Designing a minibinder against an archaeal Toprim domain-containing protein

The target was a Toprim domain-containing protein from Archaea, with this sequence: MGDHEKTQNRTKNNRLVADELRQHLHNMGESHILIIVEGFKDKKALANVGIANVFALDRMPLYKVVETVAKKATDCMILTDLDAEGKKLYARLNHDLQRHGVRVDNSFREFLFRHTSLRQIEGLDSYFKKI

The starting binder had this sequence: DIDYSKLTDEQIARIVREFAAALRAHGLSPSPEQLAAVRDELRALRREIREHGPEAALDALSGFYGFLRDEFDISRDVAQDFGRRQDAVAQ

Computed backbone of the complex, before any changes:
Amino acid sequence: MGDHEKTQNRTKNNRLVADELRQHLHNMGESHILIIVEGFKDKKALANVGIANVFALDRMPLYKVVETVAKKATDCMILTDLDAEGKKLYARLNHDLQRHGVRVDNSFREFLFRHTSLRQIEGLDSYFKKI
Amino acid sequence: DIDYSKLTDEQIARIVREFAAALRAHGLSPSPEQLAAVRDELRALRREIREHGPEAALDALSGFYGFLRDEFDISRDVAQDFGRRQDAVAQ
């Protein structure tokens, strides 16, 4: 009884997280919100799950990214990786974008951090495919 | 803040010289052929934004910095130094 119920509850909870992930991705694709990622592999992963309005930082200086984004968007998401280096990029971009009047939507980044083990954005399509 | 669609050929030539200076300040020695390729990529960047409008700028710039990474293996520090030098030319 207990072990079976625990297993069924874990499966049910995983399904709820998967449903919420699908809802996040659907909303992001429908809104066409600009999404900033670290590199091409991240951009490809998002394209594979239906999200096309994605910009890869690559080697572009962050101040040029901020200036260019601020001219074209009132809001964006920052999906740099959830590791220590990606958090540093996030903090710099978040601060500078907000100083230029761009709202940063953190809802998906917080969801990934709190409810998934995904820490590298380039793995999102593989993660999504398994659920 | 640079509008790359409005760069003149003279400004592009000055930007190429500033890129060479940024590379040399970081211990790299670009060839004249490599610098000609940078000039051609800046002209392509200008053309892309002229043809498709300002909404193309992010993707076009990403392509340009991707070329610089592939051709010169530039670091973020070199790219930032070059960015500041570009801004000075465009003013």

None of these binders was made or assayed; all structures and outcomes are computed predictions.

The first variant, Q80D/Q86R, scored far below the starting design, which served as the template. Both glutamines lay in binder helix 4, where Gln80 had grazed target Pro61, Tyr63 and Arg92, and Gln86 had grazed target Lys64. The variant could not be placed reliably. Arg86 may have been repelled by that lysine, but such light contacts explained little.

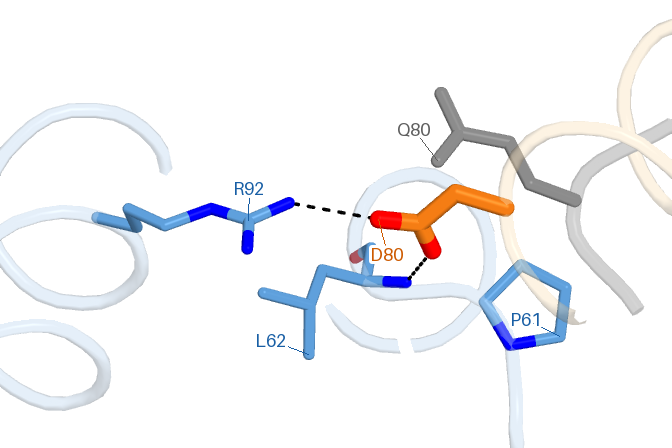
Q80D near target Pro61, Leu62 and Arg92, with the old side chain gray, the new one orange and target residues blue. Each close-up shows one of several predicted models, with close polar atoms joined by dashes; the text goes by what most predictions agree on, which may be fewer bonds.

With D59I/S62M, predicted affinity was far lower. In binder helix 3, Asp59 had formed a salt bridge with target Lys43, while Ser62 had rested against target Phe55 and hydrogen-bonded to the backbone of Ala56. No dependable complex emerged, plausibly because the nonpolar replacements could not supply those polar bonds.

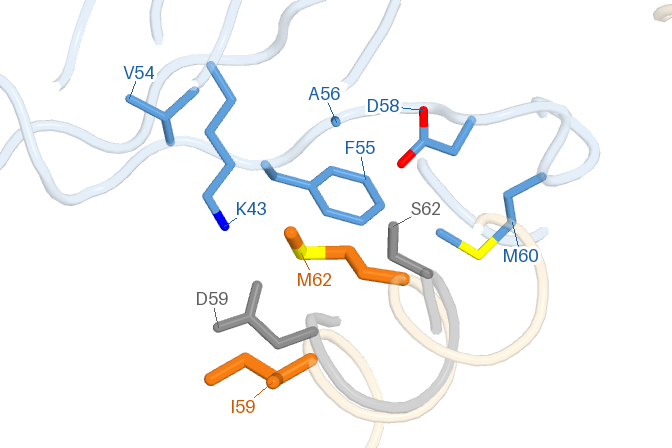
S62M and D59I beside target Lys43, Phe55, Ala56 and Asp58.

I2L/R76A scored about level with the template and was not kept. Either side chain at binder loop position 2 only brushed target Lys64. In helix 4, Ala76 gave up the arginine's hydrogen bond to the backbone of target Asp58 and just reached Arg59, suggesting that the arginine had contributed little.

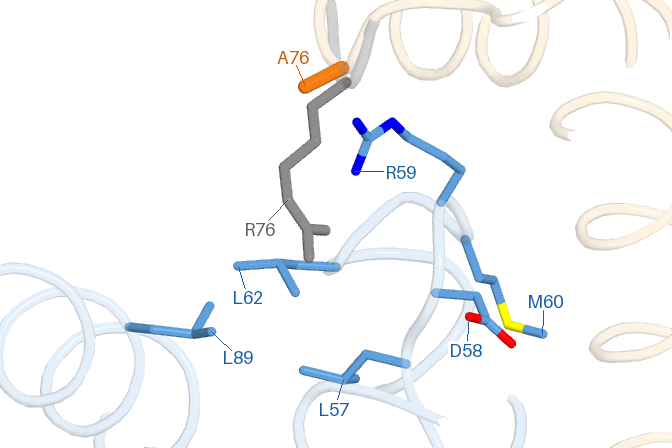
R76A near target Asp58, Arg59, Leu62 and Leu89.

The modelled interface deteriorated with L58M/S75D/D87I. Binder Leu58, in helix 3, had nestled against target Phe55, Thr68 and Val69, and loop residue Ser75 had skimmed target Arg59. Asp87, in helix 4, had hydrogen-bonded to target Tyr63 and paired with Lys64. Isoleucine can do neither, but the variant's placement was uncertain and no single replacement could be blamed.

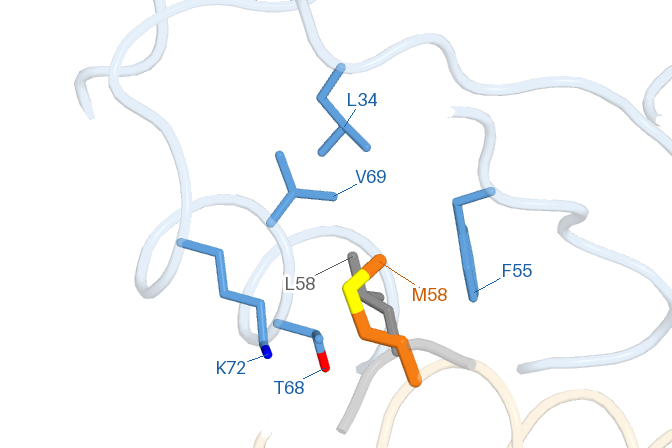
L58M among target Leu34, Phe55, Thr68, Val69 and Lys72.

L61Y/Y65L/G66R, all in helix 3, scored far below the template. Binder Leu61 had leaned on target Met60, Tyr65 had covered target Arg59, Met60 and Pro61, and Gly66 had lain at the edge of target Asp58. The variant found no convincing binding position. Losing the broad ring over this target loop, or crowding on either side, may have been responsible.

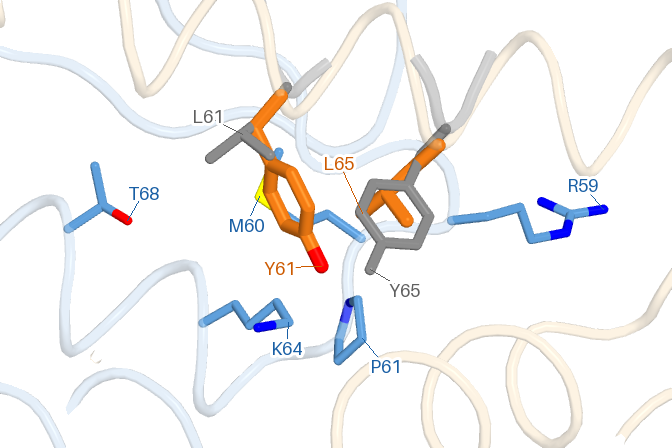
Y65L and L61Y, overlaid on the template's pose, near target Arg59, Met60, Pro61 and Lys64.

Predicted affinity was far lower for Q80Y/G83I. In helix 4, Gln80 had made only glancing contacts, but the backbone of Gly83 had hydrogen-bonded to target Tyr63. Glycine allows a very close approach that branched isoleucine might block, although there was no trustworthy complex to confirm this.

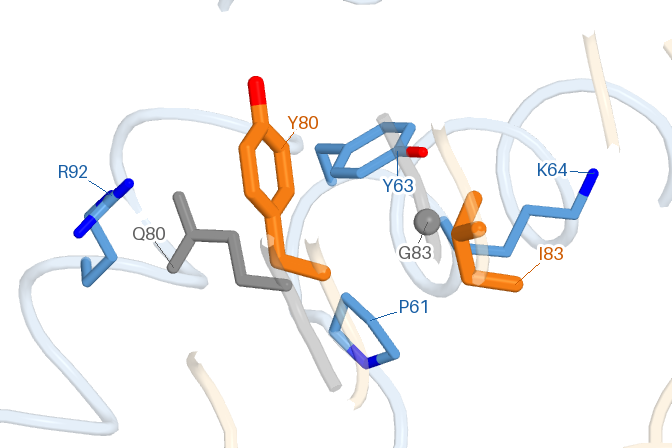
G83I and Q80Y beside target Pro61, Tyr63, Lys64 and Arg92.

A57E/R76Y/Q80E improved the modelled interface greatly and became the template. Binder Tyr76 traded the arginine's hydrogen bond for packing against target Arg59, Leu62 and Leu89, a largely nonpolar surface suited to a ring. Glu80 lay against target Tyr63 and formed a salt bridge with Arg92, which neutral glutamine could not do. In helix 3, Glu57 just reached target Thr68, where alanine had made no lasting contact, and Ser62 gained a hydrogen bond to target Asp58. The gain could not be divided among the three replacements.

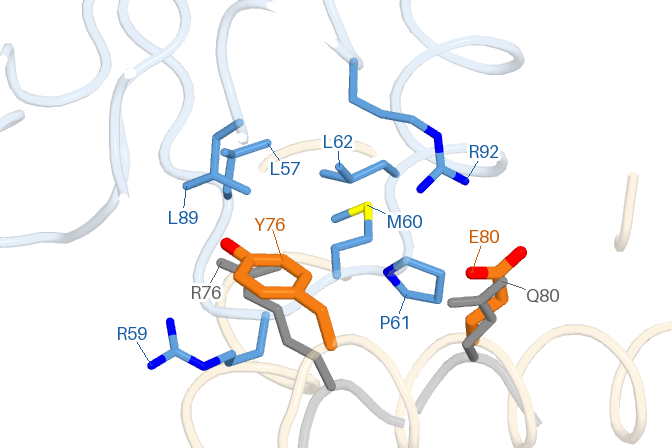
R76Y and Q80E with target Arg59, Leu62, Leu89 and Arg92.

R17A/Y76Q scored far below this new template. Binder position 17, in helix 1, had no lasting target contact in either form. Gln76 merely skimmed the target from Arg59 to Leu62 and lost Leu89, while binder Glu80 shifted from target Tyr63 to Pro61. This suggested that the tyrosine ring mattered, though an effect of Ala17 on the binder's fold could not be excluded.

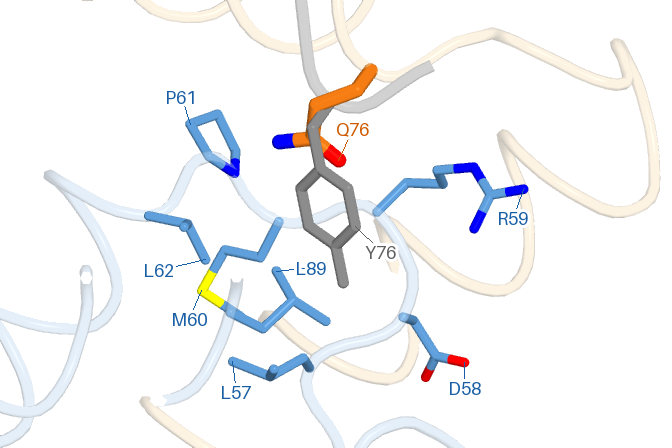
Y76Q near target Arg59, Pro61, Leu62 and Leu89.

With L58F/D59T/D87N, the modelled interface deteriorated sharply. Binder Phe58 kept the leucine's contacts with target Phe55 and Thr68 but exchanged Lys72 for Met60, and Thr59 lost an already faint contact with target Lys43. Neutral Asn87 lost both the salt bridge to target Lys64 and the hydrogen bond to Tyr63. Binder Arg84 also let go of that tyrosine, so this part of helix 4 appeared to have loosened.

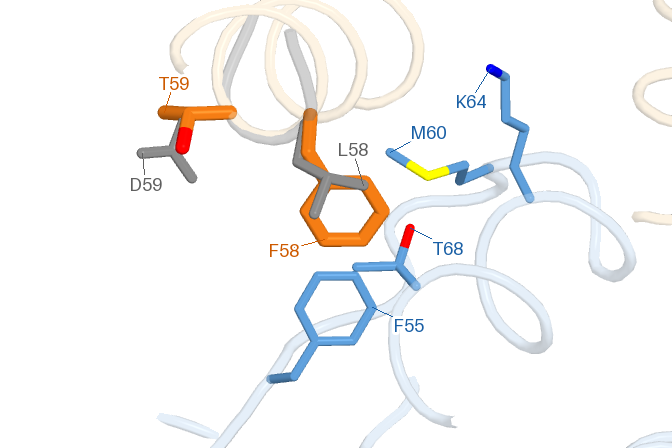
L58F and D59T, with the template overlaid on the variant's pose, near target Phe55, Met60, Lys64 and Thr68.

S62R/Y65D/R84W had much lower predicted affinity. In the template, Ser62 had hydrogen-bonded to target Ala56 and Asp58, Tyr65 had covered the adjoining target loop, and Arg84 had held target Tyr63. No reliable arrangement was found. Arginine may have been too large for the serine's place, and aspartate offered little of the tyrosine's packing surface.

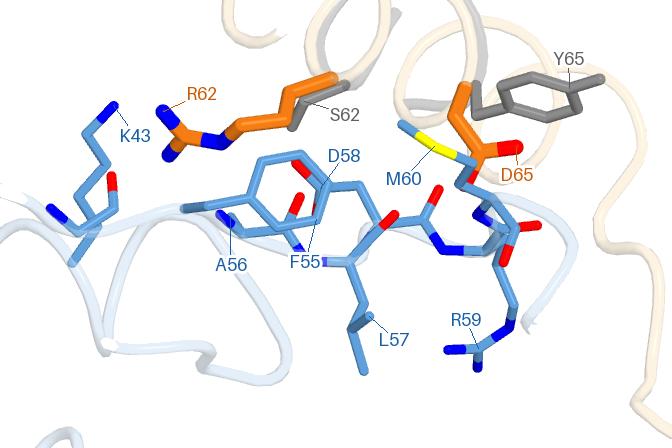
S62R and Y65D, overlaid on the template's pose, near target Phe55, Ala56, Asp58 and Arg59.

D59E/S62M/Q86F scored below the template. Binder Met62 reached target Met60 but gave up the serine's hydrogen bonds and its contact with target Phe55. Glu59 and Phe86 made no lasting contacts where their predecessors had made faint ones, and binder Arg84 lost its backbone bond to target Tyr63. The missing serine hydroxyl was a plausible cause.

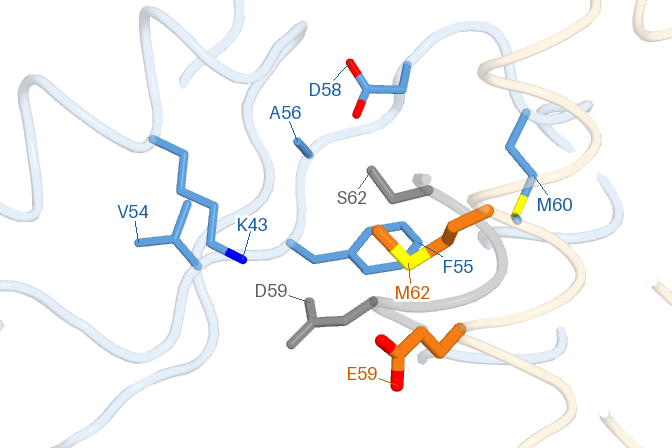
S62M and D59E beside target Lys43, Phe55, Ala56, Asp58 and Met60.

For E57Q/Y65V/A79D, predicted affinity was far lower. Binder Glu57 had been peripheral, but Tyr65 and Ala79 had both pressed on target Pro61, from helices 3 and 4 respectively. The variant's position was unresolved. Valine probably covered less of the target loop, and aspartate may have put a charge against the nonpolar proline.

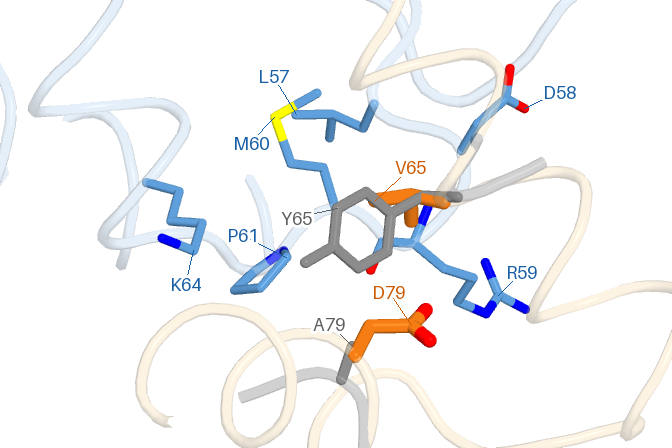
Y65V and A79D, overlaid on the template's pose, near target Asp58, Arg59, Met60 and Pro61.

R69N/A79S scored above the template and replaced it. In helix 3, Asn69 surrendered the arginine's salt bridge with target Asp58 but stayed against target Arg59 and hydrogen-bonded to it. Binder Ser79 kept the alanine's packing on target Pro61 and added a hydrogen bond to the backbone of Arg59. Compact, neutral polar groups seemed to suit this loop, even though binder Tyr65 lost its contact with that arginine.

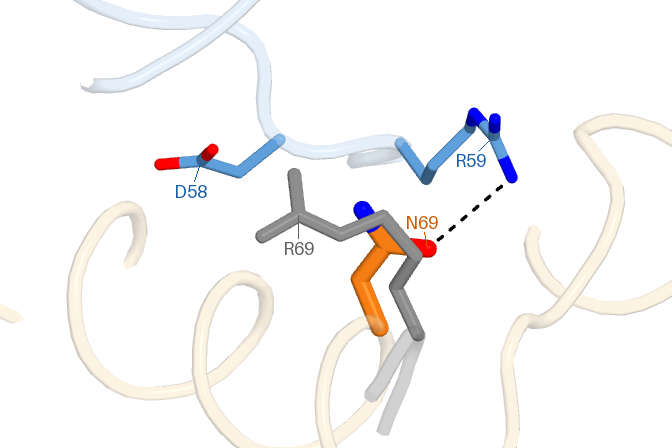
R69N beside target Asp58 and Arg59.

The modelled interface deteriorated greatly with L58R/S79H. Binder Leu58 had sat against target Phe55, Thr68 and Lys72, and Ser79 had fitted against target Arg59 and Pro61. No credible complex was obtained. Arginine would bring positive charge to a nonpolar contact beside a lysine, and histidine may have been too bulky for the serine's site.

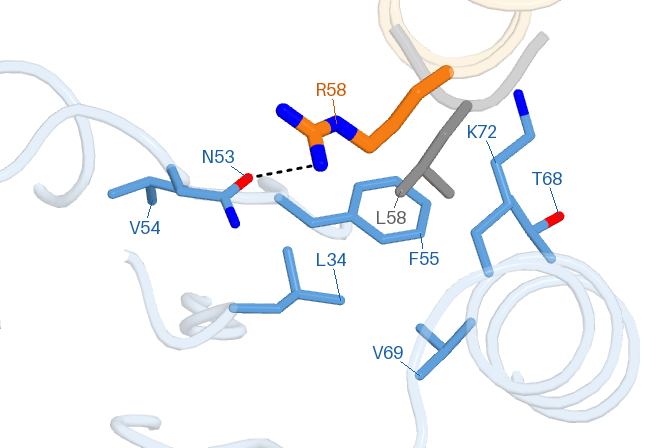
L58R among target Leu34, Phe55, Thr68, Val69 and Lys72.

D1K/E80F scored far below the template. At the binder's N-terminus, Asp1 had formed a salt bridge with target Lys71, despite lying near target Glu67; Lys1 instead faced that lysine with a like charge. Binder Phe80 lost the glutamate's packing on target Tyr63 and only grazed Pro61. Either change could have been costly.

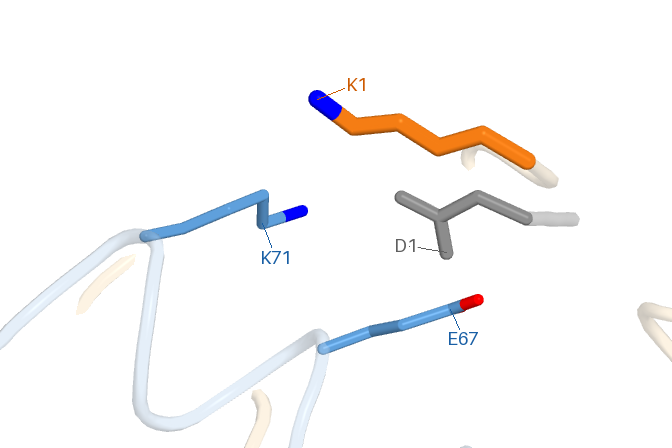
D1K near target Glu67 and Lys71.

Predicted affinity was much lower with D73E/E80D/D87H. In a binder loop, Glu73 lost the aspartate's salt bridge to target Arg59, and in helix 4 the shorter Asp80 no longer lay against target Tyr63. His87 still bonded to that tyrosine but lacked the salt bridge to target Lys64. Binder Glu57 and Arg84 also lost hold of target Lys71 and Tyr63, respectively. Preserving charge at positions 73 and 80 had not preserved their contacts.

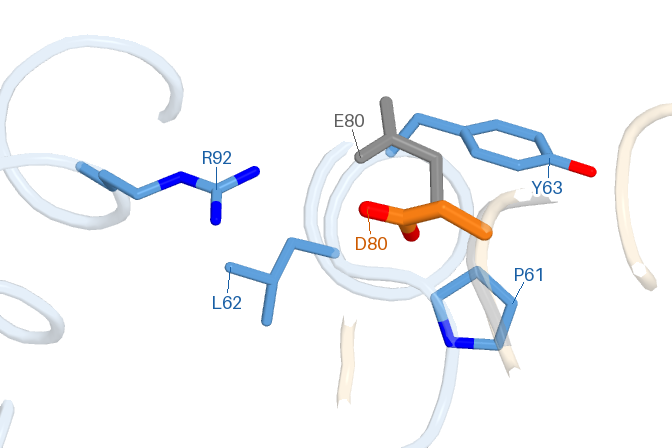
E80D with target Pro61, Leu62, Tyr63 and Arg92.

A22V/V78L/Q86F had higher predicted affinity and became the template. Neither Val22 in helix 1 nor Leu78 and Phe86 in helix 4 held a lasting target contact, and of the old residues only Gln86 had brushed the target, at Lys64. Elsewhere, binder Tyr4 gained a hydrogen bond to that lysine and Leu61 settled against it. The larger nonpolar side chains may have adjusted the binder's own packing, but their target contacts did not explain the gain.

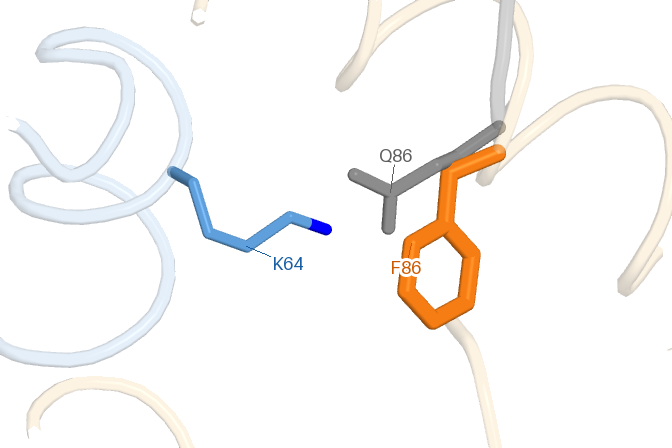
Q86F near target Lys64.

S62R/Y76M/D87V scored far below the updated template. It removed the serine's hydrogen bonds to target Ala56 and Asp58, the ring lying on target Arg59, Leu62 and Leu89, and the carboxylate holding target Tyr63 and Lys64. The binder could not be positioned with confidence, perhaps because several anchors were disturbed at once.

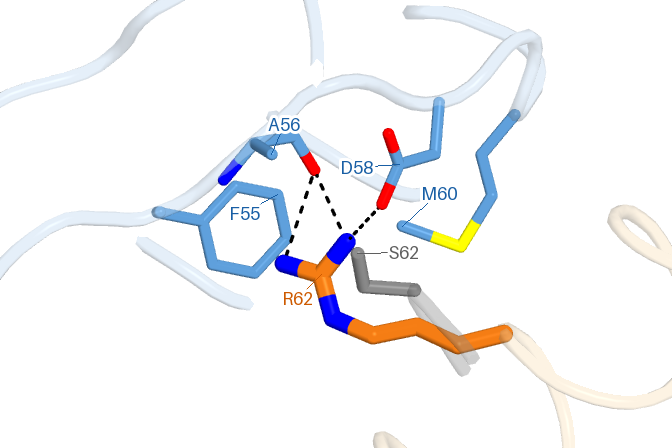
S62R beside target Phe55, Ala56, Asp58 and Met60.

With Y4Q/L58V/E80D, the modelled interface deteriorated. Binder Gln4 lost the tyrosine's hydrogen bond to target Lys64, and the smaller Val58 kept target Phe55 and Thr68 but no longer reached Val69 or Lys72. Asp80 exchanged packing on target Tyr63 for a salt bridge with Arg92 and a hydrogen bond to the backbone of Leu62. These new bonds apparently did not offset the losses.

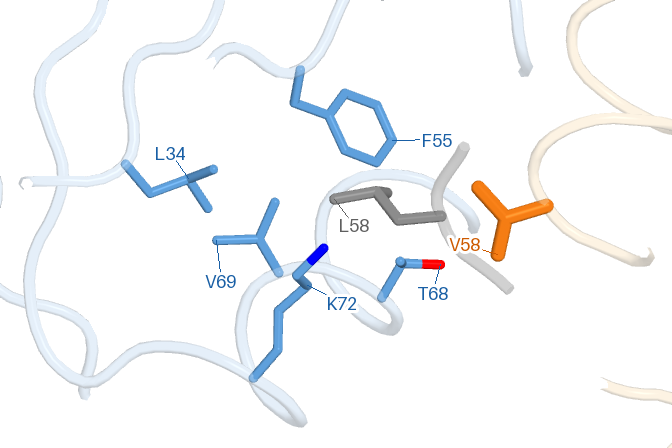
L58V among target Leu34, Phe55, Thr68, Val69 and Lys72.

The best design overall carried A22V/A57E/R69N/R76Y/V78L/A79S/Q80E/Q86F and had far higher predicted affinity than the start. Its sequence was: DIDYSKLTDEQIARIVREFAAVLRAHGLSPSPEQLAAVRDELRALRREIREHGPEAELDALSGFYGFLNDEFDISYDLSEDFGRRFDAVAQ

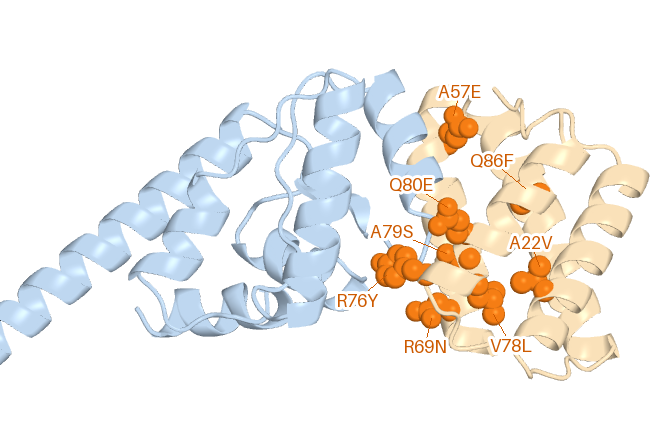
The whole final complex, with the target pale blue, the binder pale orange and side chains that differ from the start as orange spheres.

The predictions favored a binder whose helices 3 and 4 gripped the target from Phe55 to Lys64, although replacements always came in groups, so each preference remained an inference. In helix 3, they favored leucine at 58 against target Phe55, Thr68, Val69 and Lys72, leucine at 61 and tyrosine at 65 over target Met60, and a small hydrogen-bonding serine at 62. Target Arg59 was well served by neutral asparagine at 69 and serine at 79.

In helix 4, the predictions favored tyrosine at 76 for target Leu62 and Leu89, and a surround for target Tyr63 made of binder Glu80, Gly83, Arg84 and Asp87. Acidic binder residues met the target's lysines, with Asp1 and Glu57 at Lys71 and Asp87 at Lys64, where binder Tyr4 added a hydrogen bond. The changes to avoid, judging by the variants that scored lower, were bulk at binder positions 62, 79 and 83, departures from leucine at 58, loss of the rings at 65 and 76, aspartate or an aromatic residue at 80, and removal of the negative charge at 1 or 87.